Researcher: The binder covers a face of beta strands, with the loops around them, on a DUF1842 domain-containing protein from Pseudomonas.

The target sequence is: MNSTRIDPIRYLNGESSKFGKFTATTIVVRHPSYPPPHSELRIIGNTPYGGGAHGVILVIQRSEINIGKYQIAEKSDVTAIYGYGEPSYFDNNGTLEIEAFNSKDQYVKGRFSFTSEIADTTVNGEFEITGFERNQIEHPTLSSD

The starting design, a 72-residue minibinder, is: MKYILTLILRIQENGKLSAKAFVFNRPPTKEEVVEKIKKYFGEPEDFELADYVVVKLKNGDYVEVYIQKVKQ

The predicted pose of the binder on its target:
């Protein structure tokens, strides 16, 4: 009998040109579904550093998540927040590429490349994640129609 | 045993995001979470602490609260 092994793929790795590599030890993907067409994809990958975290927060504010490259900018639907220690940095320009996405399978794969102006660094990374966070917690918070 | 508290502010007027993250050697208490929200973002309305909760600020903005155990 051959064993069937299902290993969930969950990683987010990045590298700052100035501050070095980080490998996320906490990963969250949330993809809340609201009445069509609204959707938001949120990916958080962090590891402890100093009194805070080294990592990224990626947000796509779109009704439909398509494969492709997205511009990270102030006026776009895509935000990247890079953190290095306690203060989080906010100003970022670059690209987020979604290489694969399937909400039914709770699967996302992609890469990012952006510049943090405040931290004066370029940040590059990749992720492949199965399993999205449930909206079910002990108490509902922002569950609304 | 470490936990990461991640706070993500969403400004209702323009949709801009800001975030902070903090490391604890045990799960943060509600009082500690409130202190961090006040220091960086503003006065929160009351809420029940959980591993994920959205907290409304008195000025109308929202803060998402994430508490995650760090895997070894």
């Amino acid at each position: 009998m051959n064993s069937t092994r299902i290993d969930p793929i969950r990683y987010l790795n990045g590298e700052s040109s100035k501050f070095g590599k980080f490998t996320a030890t906490t990963i969250v993907v949330r993809h809340p579904s609201y009445p069509p067409p609204h959707s938001e994809l949120r990916i958080i990958g962090n590891t402890p550093y100093g009194g805070g975290a080294h990592g990224v927060i990626l947000v796509i504010q779109r009704s439909e998540i398509n494969i492709g490259k997205y511009q990270i900018a102030e006026k776009s639907d895509v935000t990247a927040i890079y953190g290095y220690g306690e203060p989080s940095y906010f100003d970022n320009n670059g690209t987020l590429e979604i290489e694969a996405f399937n909400s039914k399978d709770q699967y996302v794969k992609g890469r990012f490349s952006f510049t943090s102006e405040i931290a004066d660094t370029t940040v590059n990374g990749e992720f492949e994640i199965t399993g999205f966070e449930r909206n079910q917690i002990e108490h509902p918070t922002l569950s609304s129609d | 045993m470490k936990y990461i508290l991640t706070l993500i502010l969403r400004i209702q007027e323009n949709g801009k995001l800001s975030a902070k993250a903090f490391v604890f050697n045990r799960p943060p208490t509600k009082e500690e979470v409130v202190e961090k929200i006040k220091k960086y973002f503003g006065e929160p309305e009351d809420f029940e602490l959980a591993d994920y909760v959205v907290v409304k600020l008195k000025n109308g903005d929202y803060v998402e609260v994430y508490i995650q155990k760090v895997k070894q």

How are edits judged?

Modeller: Every structure and outcome here comes from prediction, with no measured affinity behind it. Each round edits the incumbent, the best design so far, and is compared with it.

Researcher: What do A19L and V23F do?

Modeller: Computed binding goes down sharply. In the binder's second strand, Ala19 rests against target Ile81 and hydrogen-bonds through its backbone to Ser88. Binder Val23 fits against target Pro48, Gly51 and Gly52, pairing backbones with Gly51. The variant has no reliable placement. Such close backbone approaches may leave little room for bigger side chains, though either edit could be responsible.

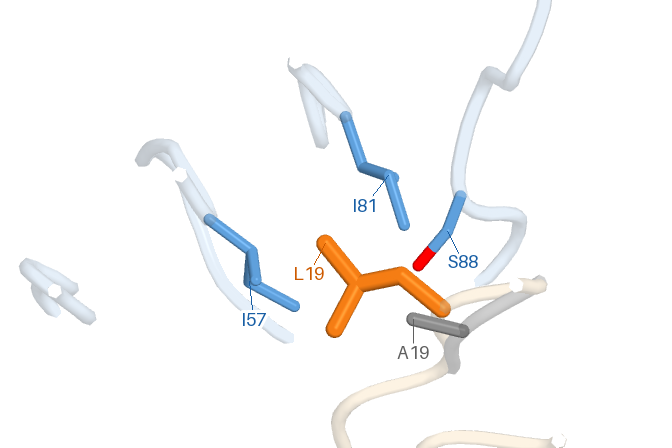
A19L is overlaid on the earlier pose near target Ile57, Ile81 and Ser88, with the old side chain gray, the new one orange and the target's residues blue. Here and below, any dashes link polar atoms that lie close in one sampled model; only those that persist from model to model count as bonds in the text.

Researcher: And I4F with Y52H?

Modeller: That pair scores far below the incumbent. Binder Ile4, in the first strand, nestles among target Thr26, Asn46, Thr47 and Pro48, while Tyr52, in the third, lies against target Arg30. No dependable complex emerges after the edits. A rigid ring may not fit at 4, or histidine may cover the arginine poorly.

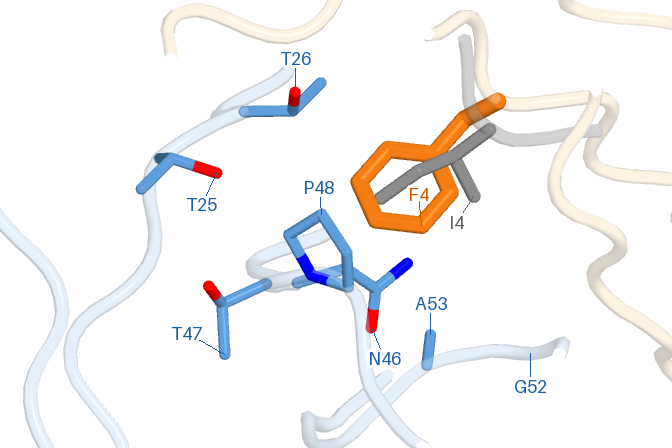
I4F is shown with target Thr26, Asn46, Thr47 and Pro48.

Researcher: What about S18I and F22L?

Modeller: They are predicted to be neutral, so the starting design stays. In the binder's second strand, position 18 loses faint contacts with target Ile81 and Phe90. Position 22 still grazes target Gly51 and Gly52, and now Glu86 too. Neither has much contact to lose.

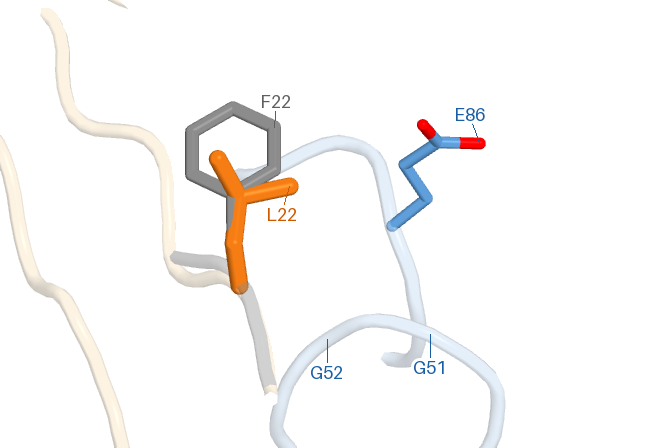
F22L is shown beside target Gly51, Gly52 and Glu86.

Researcher: How do I4M and Y66K fare?

Modeller: The variant ranks far lower. Binder Tyr66, in the fourth strand, spans target Val28, Arg30 and Ile44. Lysine removes that broad ring and could bring positive charge near the arginine, while methionine replaces branched Ile4 with a more flexible chain. Either might hurt, but the new arrangement is too uncertain to read.

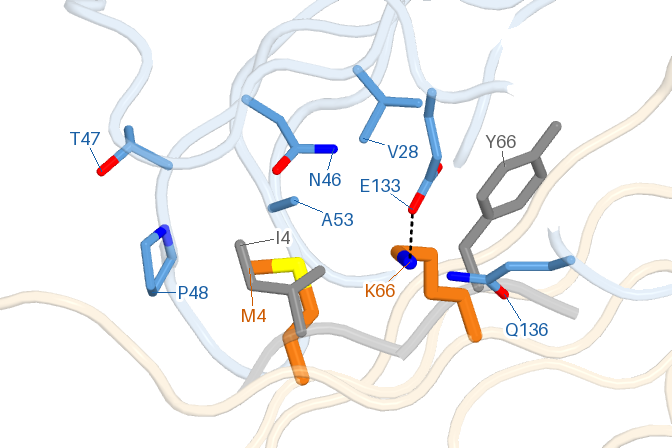
I4M and Y66K appear with target residues including Val28, Asn46 and Pro48.

Researcher: What happens with E48K and E64T?

Modeller: They are predicted to diminish binding. Binder loop position 48 has no lasting target contact either way. Glu64, in the fourth strand, forms a salt bridge with target Arg42; afterwards, binder Thr64 and Tyr66 hydrogen-bond to that arginine instead. Neutral hydrogen bonds plausibly fail to replace the charge pair.

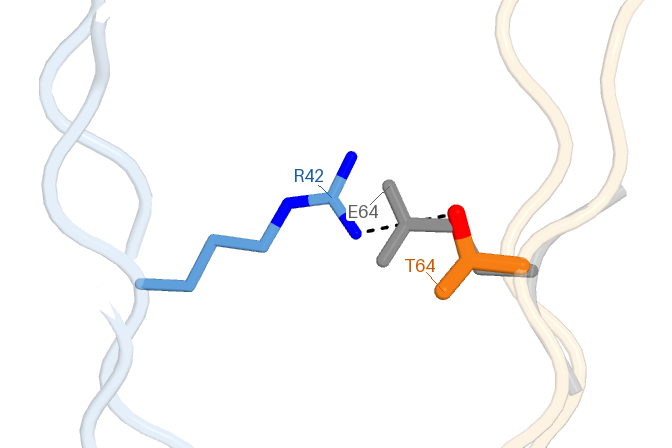
E64T is shown next to target Arg42.

Researcher: And R10Y with L17F?

Modeller: Computed binding goes up, and both edits are carried forward. Binder Arg10, in the first strand, pairs with target Glu40 but also sits near positive Arg42. Tyrosine gives up both attraction and repulsion, and just brushes target Gln61. In the second strand, Leu17 contacts target Val59 and Thr79, whereas Phe17 contacts Val59 and Gln61. Charge relief or aromatic packing could explain the gain, which comes despite binder Tyr66 leaving target Arg30.

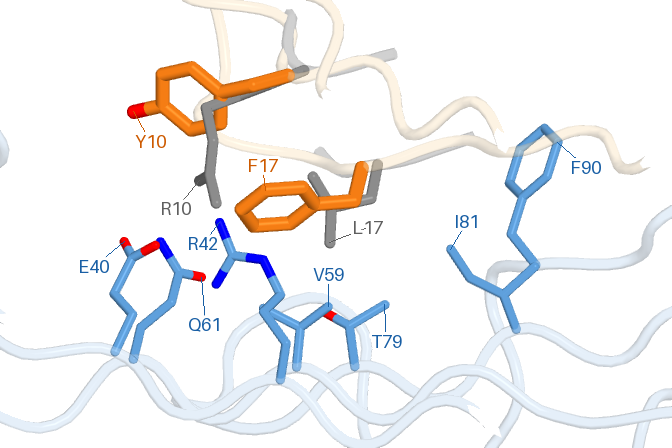
L17F and R10Y appear with target Glu40, Arg42, Val59, Gln61 and Thr79.

Researcher: What do T6A and V23L do?

Modeller: They are predicted to be strongly deleterious. Binder Thr6, in the first strand, only skims target Asn46 and Ile57, while Val23 sits against target Pro48 and bonds to the Gly51 backbone. The variant finds no convincing pose. Crowding at 23 is again possible, but the loss of threonine may also matter.

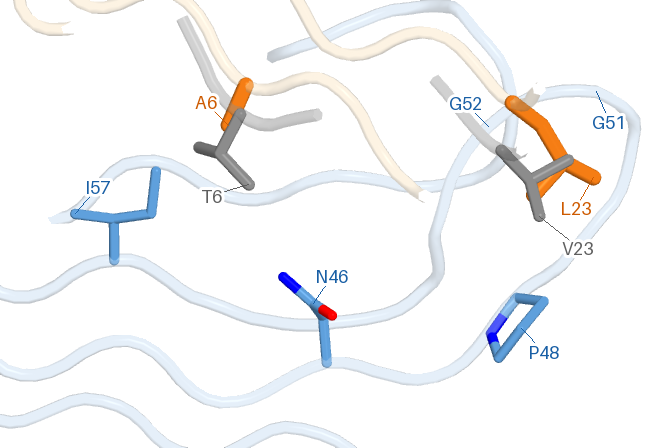
V23L and T6A are shown with target Asn46, Pro48, Gly51 and Ile57.

Researcher: How about K16V and Y66A?

Modeller: Computed binding falls steeply. Binder Lys16, in the second strand, makes a salt bridge with target Glu74, and Tyr66 covers target Val28 and Ile44. The new contacts cannot be trusted, but valine has no charge to offer and alanine can bury little hydrophobic surface.

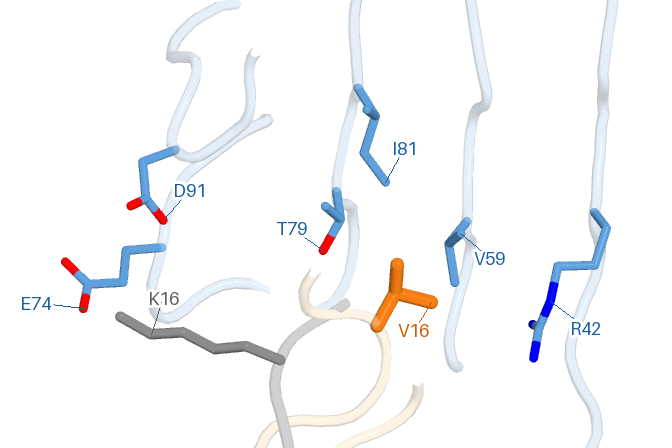
K16V is overlaid on the earlier pose, with target residues including Glu74 and Asp91.

Researcher: And I8V with E45S?

Modeller: The design scores level with the incumbent, which stays. In the binder's first strand, valine reaches target Ile57 as Ile8 does, so a slightly shorter hydrophobic chain seems sufficient. Binder loop position 45 makes no steady contact before or after.

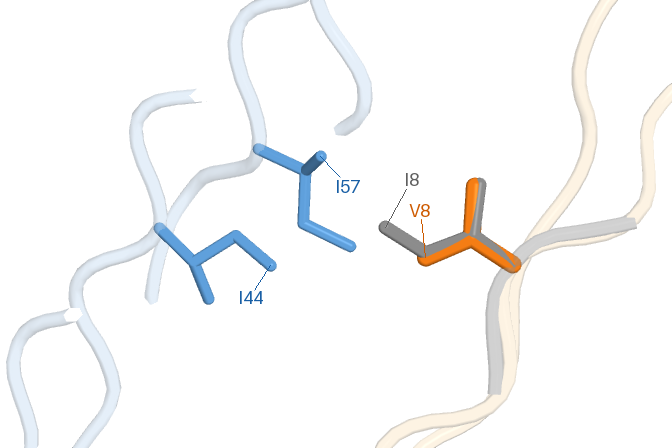
I8V is shown with target Ile44 and Ile57.

Researcher: What comes of F22L with Q68N?

Modeller: This pair is predicted to boost binding and becomes the incumbent. Binder position 22 still only grazes target Gly51 and Gly52. In the fourth strand, Gln68 contacts target Thr26 and Val28, while the shorter Asn68 keeps only Thr26. Elsewhere, binder Lys16 gains a salt bridge to target Asp91, Tyr66 regains target Arg30, and Val70 leaves target Thr26. The earlier neutral pair containing F22L points toward Q68N, perhaps through a small resettling of the binder, but does not isolate it.

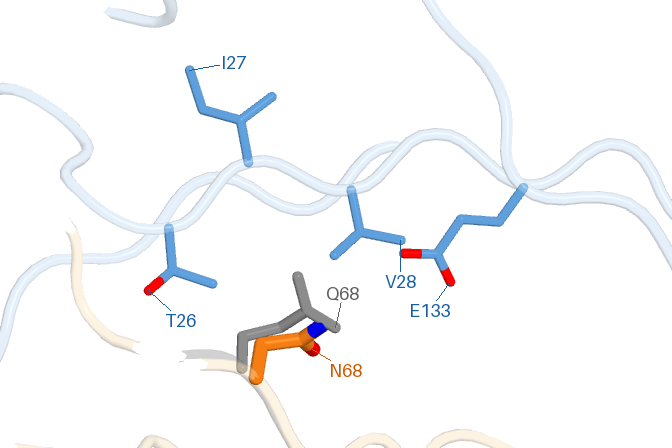
Q68N appears with target Thr26, Ile27 and Val28.

Researcher: What about I8R and Q12N?

Modeller: They score far below the incumbent. Binder Gln12 is in a loop without stable target contact, whereas Ile8 lies against target Ile57. The variant cannot be placed reliably. The likelier cause is arginine, whose long, charged chain is costly to bury against a hydrophobic residue.

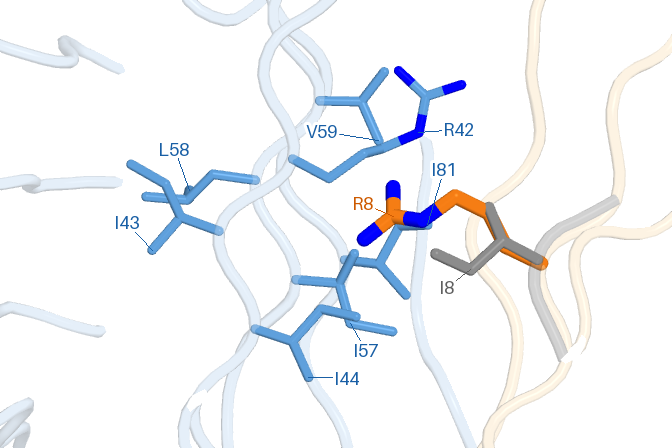
I8R is overlaid on the earlier pose near target Arg42, Ile44, Ile57 and Val59.

Researcher: F17L and L22F restore two starting residues. How does that go?

Modeller: The design ranks lower. Binder Phe17 now reaches target Val59, Gln61 and Thr79, and leucine loses Gln61; position 22 stays marginal. Binder Ile4 also leaves target Asn46. New hydrogen bonds, from binder Tyr10 to target Arg42 and from Tyr52 to the target's Tyr34 backbone, do not compensate. This suggests that the ring's wider reach at 17 is useful.

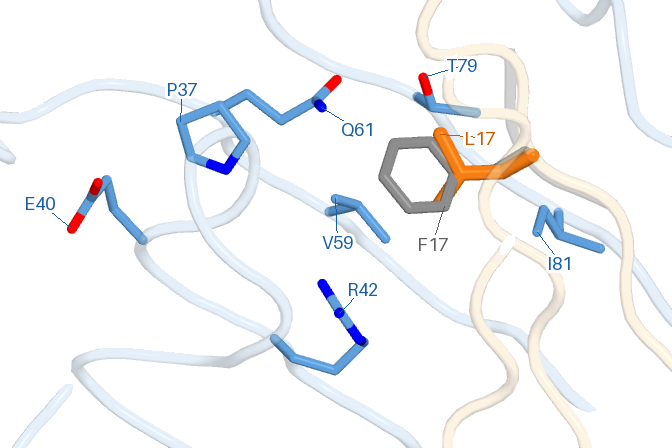
F17L is shown with target Val59, Gln61 and Thr79.

Researcher: And K20P with Y52F?

Modeller: Computed binding goes down a long way. Binder Lys20, in the second strand, hydrogen-bonds to the backbone of target Glu86; proline only brushes Glu86 and Ser88. Phe52 keeps target Arg30 and adds Gln136. Other contacts come and go, with the bridge from binder Lys16 to target Asp91 among the losses. Proline lacks a backbone NH and may distort the strand, though the missing hydroxyl at 52 could contribute.

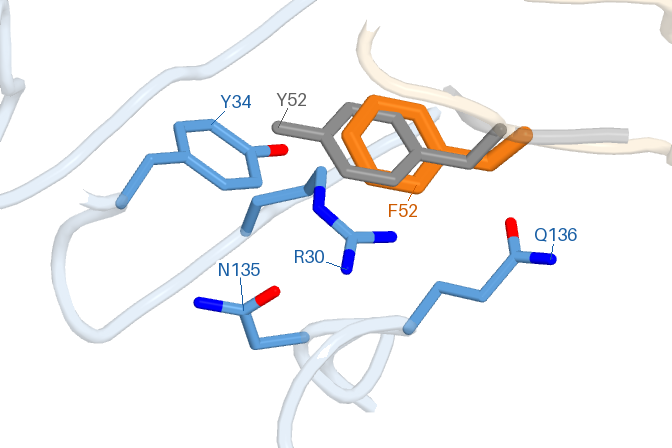
Y52F appears with target Arg30, Tyr34, Asn135 and Gln136.

Researcher: What do L22S and K71S do?

Modeller: Predicted binding is about unchanged, and neither is kept. Binder Ser22 skims the same target glycines as leucine. At loop position 71, serine preserves the backbone pairing with target Thr25 and adds packing and another hydrogen bond there, while binder Tyr66 loses target Arg30. Added local contacts need not mean a net gain.

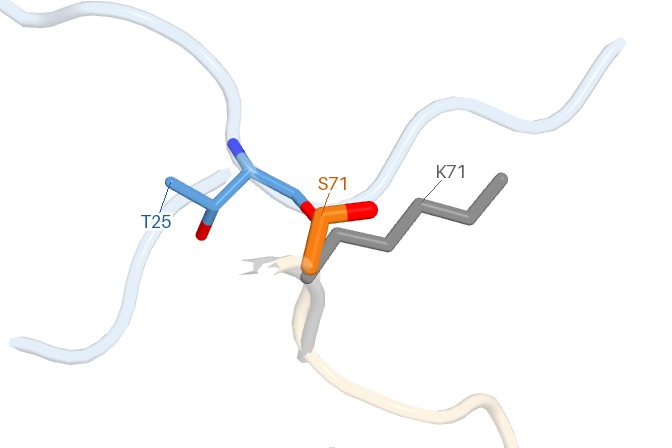
K71S is shown beside target Thr25.

Researcher: How do T6W and Y62F fare?

Modeller: They rank far lower. Binder Thr6 lightly touches target Asn46 and Ile57, and Tyr62, in the fourth strand, rests on target Pro36. No trustworthy pose remains. Phenylalanine keeps the ring at 62, so tryptophan's bulk is the likelier problem: a light contact need not mean spare room.

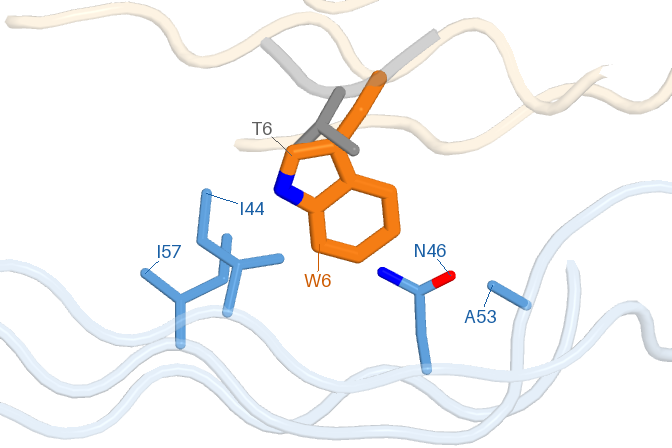
T6W appears with target Ile44, Asn46, Ala53 and Ile57.

Researcher: And T6S with F17R?

Modeller: The pair is predicted to diminish binding greatly. Binder Arg17 keeps target Val59 and bridges to Glu40, but loses Gln61 and Thr79 and approaches positive Arg42. Ser6 grazes only target Asn46. Binder Ile4, Lys16 and Lys20 lose their links to target Asn46, Asp91 and Glu86, respectively. As with Arg10, reaching the target's Glu40 may carry a cost in repulsion.

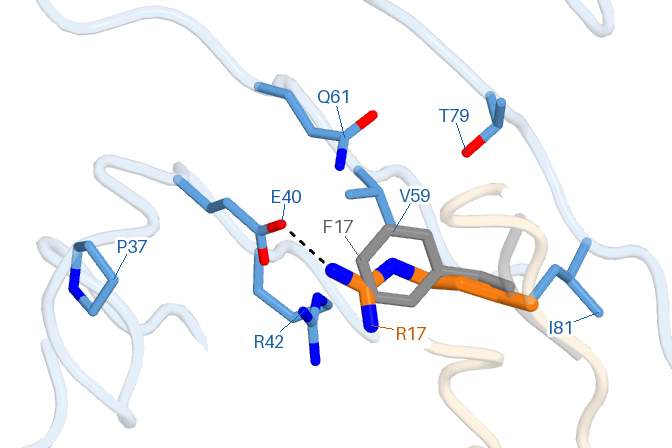
F17R is shown with target Glu40, Arg42, Val59, Gln61 and Thr79.

Researcher: What about S18A and A50R?

Modeller: They are predicted to be neutral, leaving the incumbent in place. Binder Ser18 now sits against target Phe90, and alanine does the same, so the hydroxyl appears dispensable. Binder loop position 50 has no persistent contact as either residue.

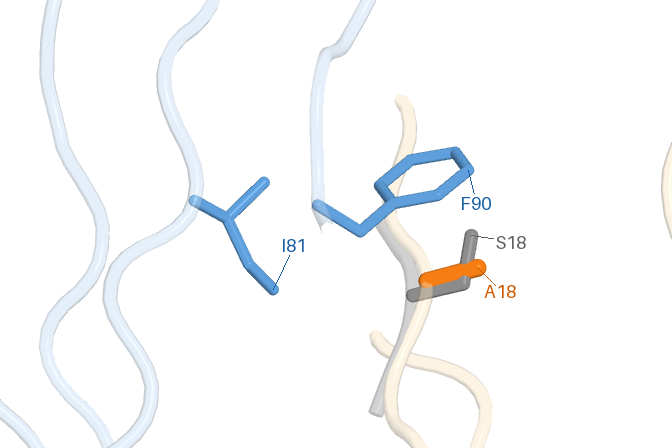
S18A appears beside target Ile81 and Phe90.

Researcher: What happens with Q12R and L22A?

Modeller: The variant ranks alongside the incumbent and is not adopted. Binder position 12 still makes no steady contact, and Ala22 grazes target Gly51 but no longer Gly52. Binder Val23 loses its packing and backbone bond with Gly51, perhaps offset by Thr6 hydrogen-bonding to target Asn46 and Lys71 settling against target Thr25.

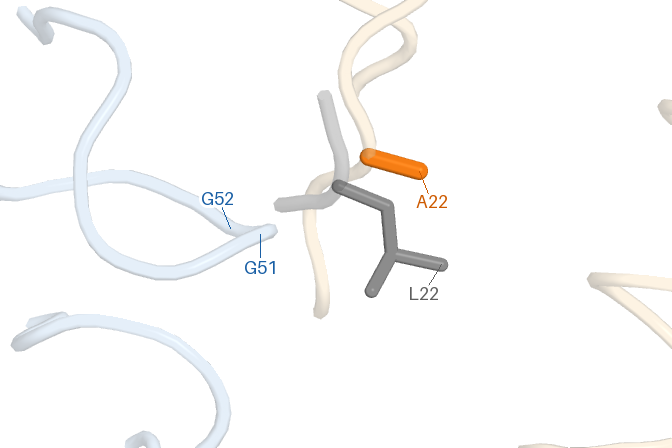
L22A is shown with target Gly51 and Gly52.

Researcher: And A19D with K71V?

Modeller: Computed binding drops sharply. Binder Ala19 lies against target Ile81 with its backbone bonded to Ser88, and Lys71 pairs backbones with target Thr25. The variant's placement is unresolved. Burying aspartate against isoleucine is a plausible penalty, although valine's part at 71 cannot be separated out.

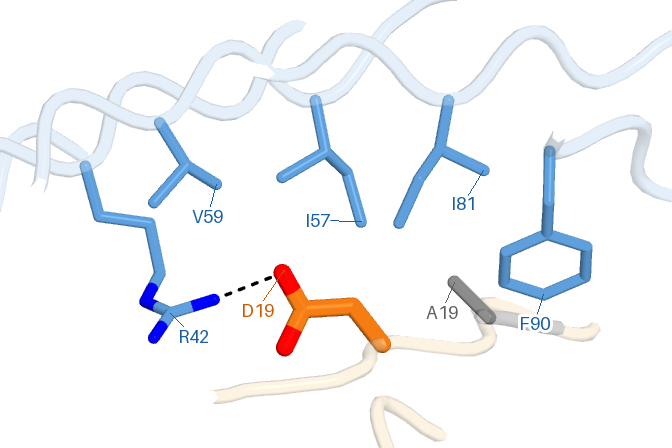
A19D appears with target Ile57, Val59, Ile81 and Phe90.

Researcher: Which design comes out best overall?

Modeller: The one carrying R10Y, L17F, F22L and Q68N. It scores far above the start, and its interface is predicted with confidence.

Its sequence is: MKYILTLILYIQENGKFSAKALVFNRPPTKEEVVEKIKKYFGEPEDFELADYVVVKLKNGDYVEVYINKVKQ

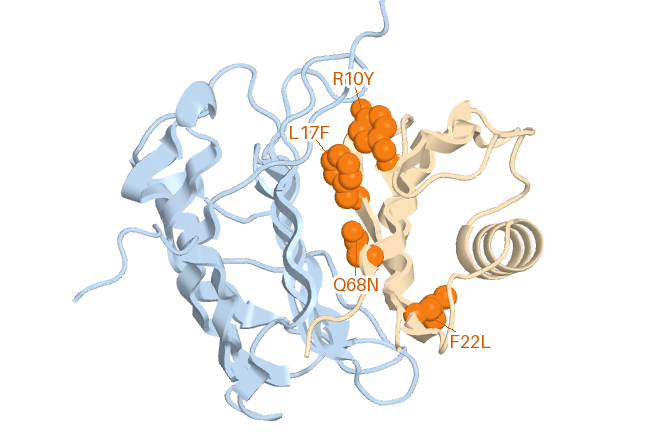
The final complex shows the target in pale blue and the binder in pale orange, with side chains that differ from the start as orange spheres.

Researcher: So what does this target want from a binder?

Modeller: Since the edits come in pairs, preferences at single positions are inferences. The predictions favor compact hydrophobic side chains on the binder's first two strands: Ile4 and Val23 around target Pro48, isoleucine or valine at 8 against target Ile57, and Ala19 against target Ile81. They favor rings over broader patches, with binder Phe17 on target Val59, Gln61 and Thr79, Tyr66 on target Val28, Arg30 and Ile44, and Tyr52 on that same arginine.

Among polar contacts, they favor binder Glu64 opposite target Arg42, Lys16 opposite target Glu74 and Asp91, and a short Asn68 beside target Thr26. Hydrogen bonds involving backbone atoms link binder positions 19, 20, 23, 69 and 71 to the target. Binder positions 18 and 22, and loop positions 12, 45 and 50, appear tolerant.

The predictions disfavor designs with extra bulk at binder positions 4, 6, 19 or 23, charge at 8 or 19, arginine near target Arg42, proline at 20, or no ring at 66.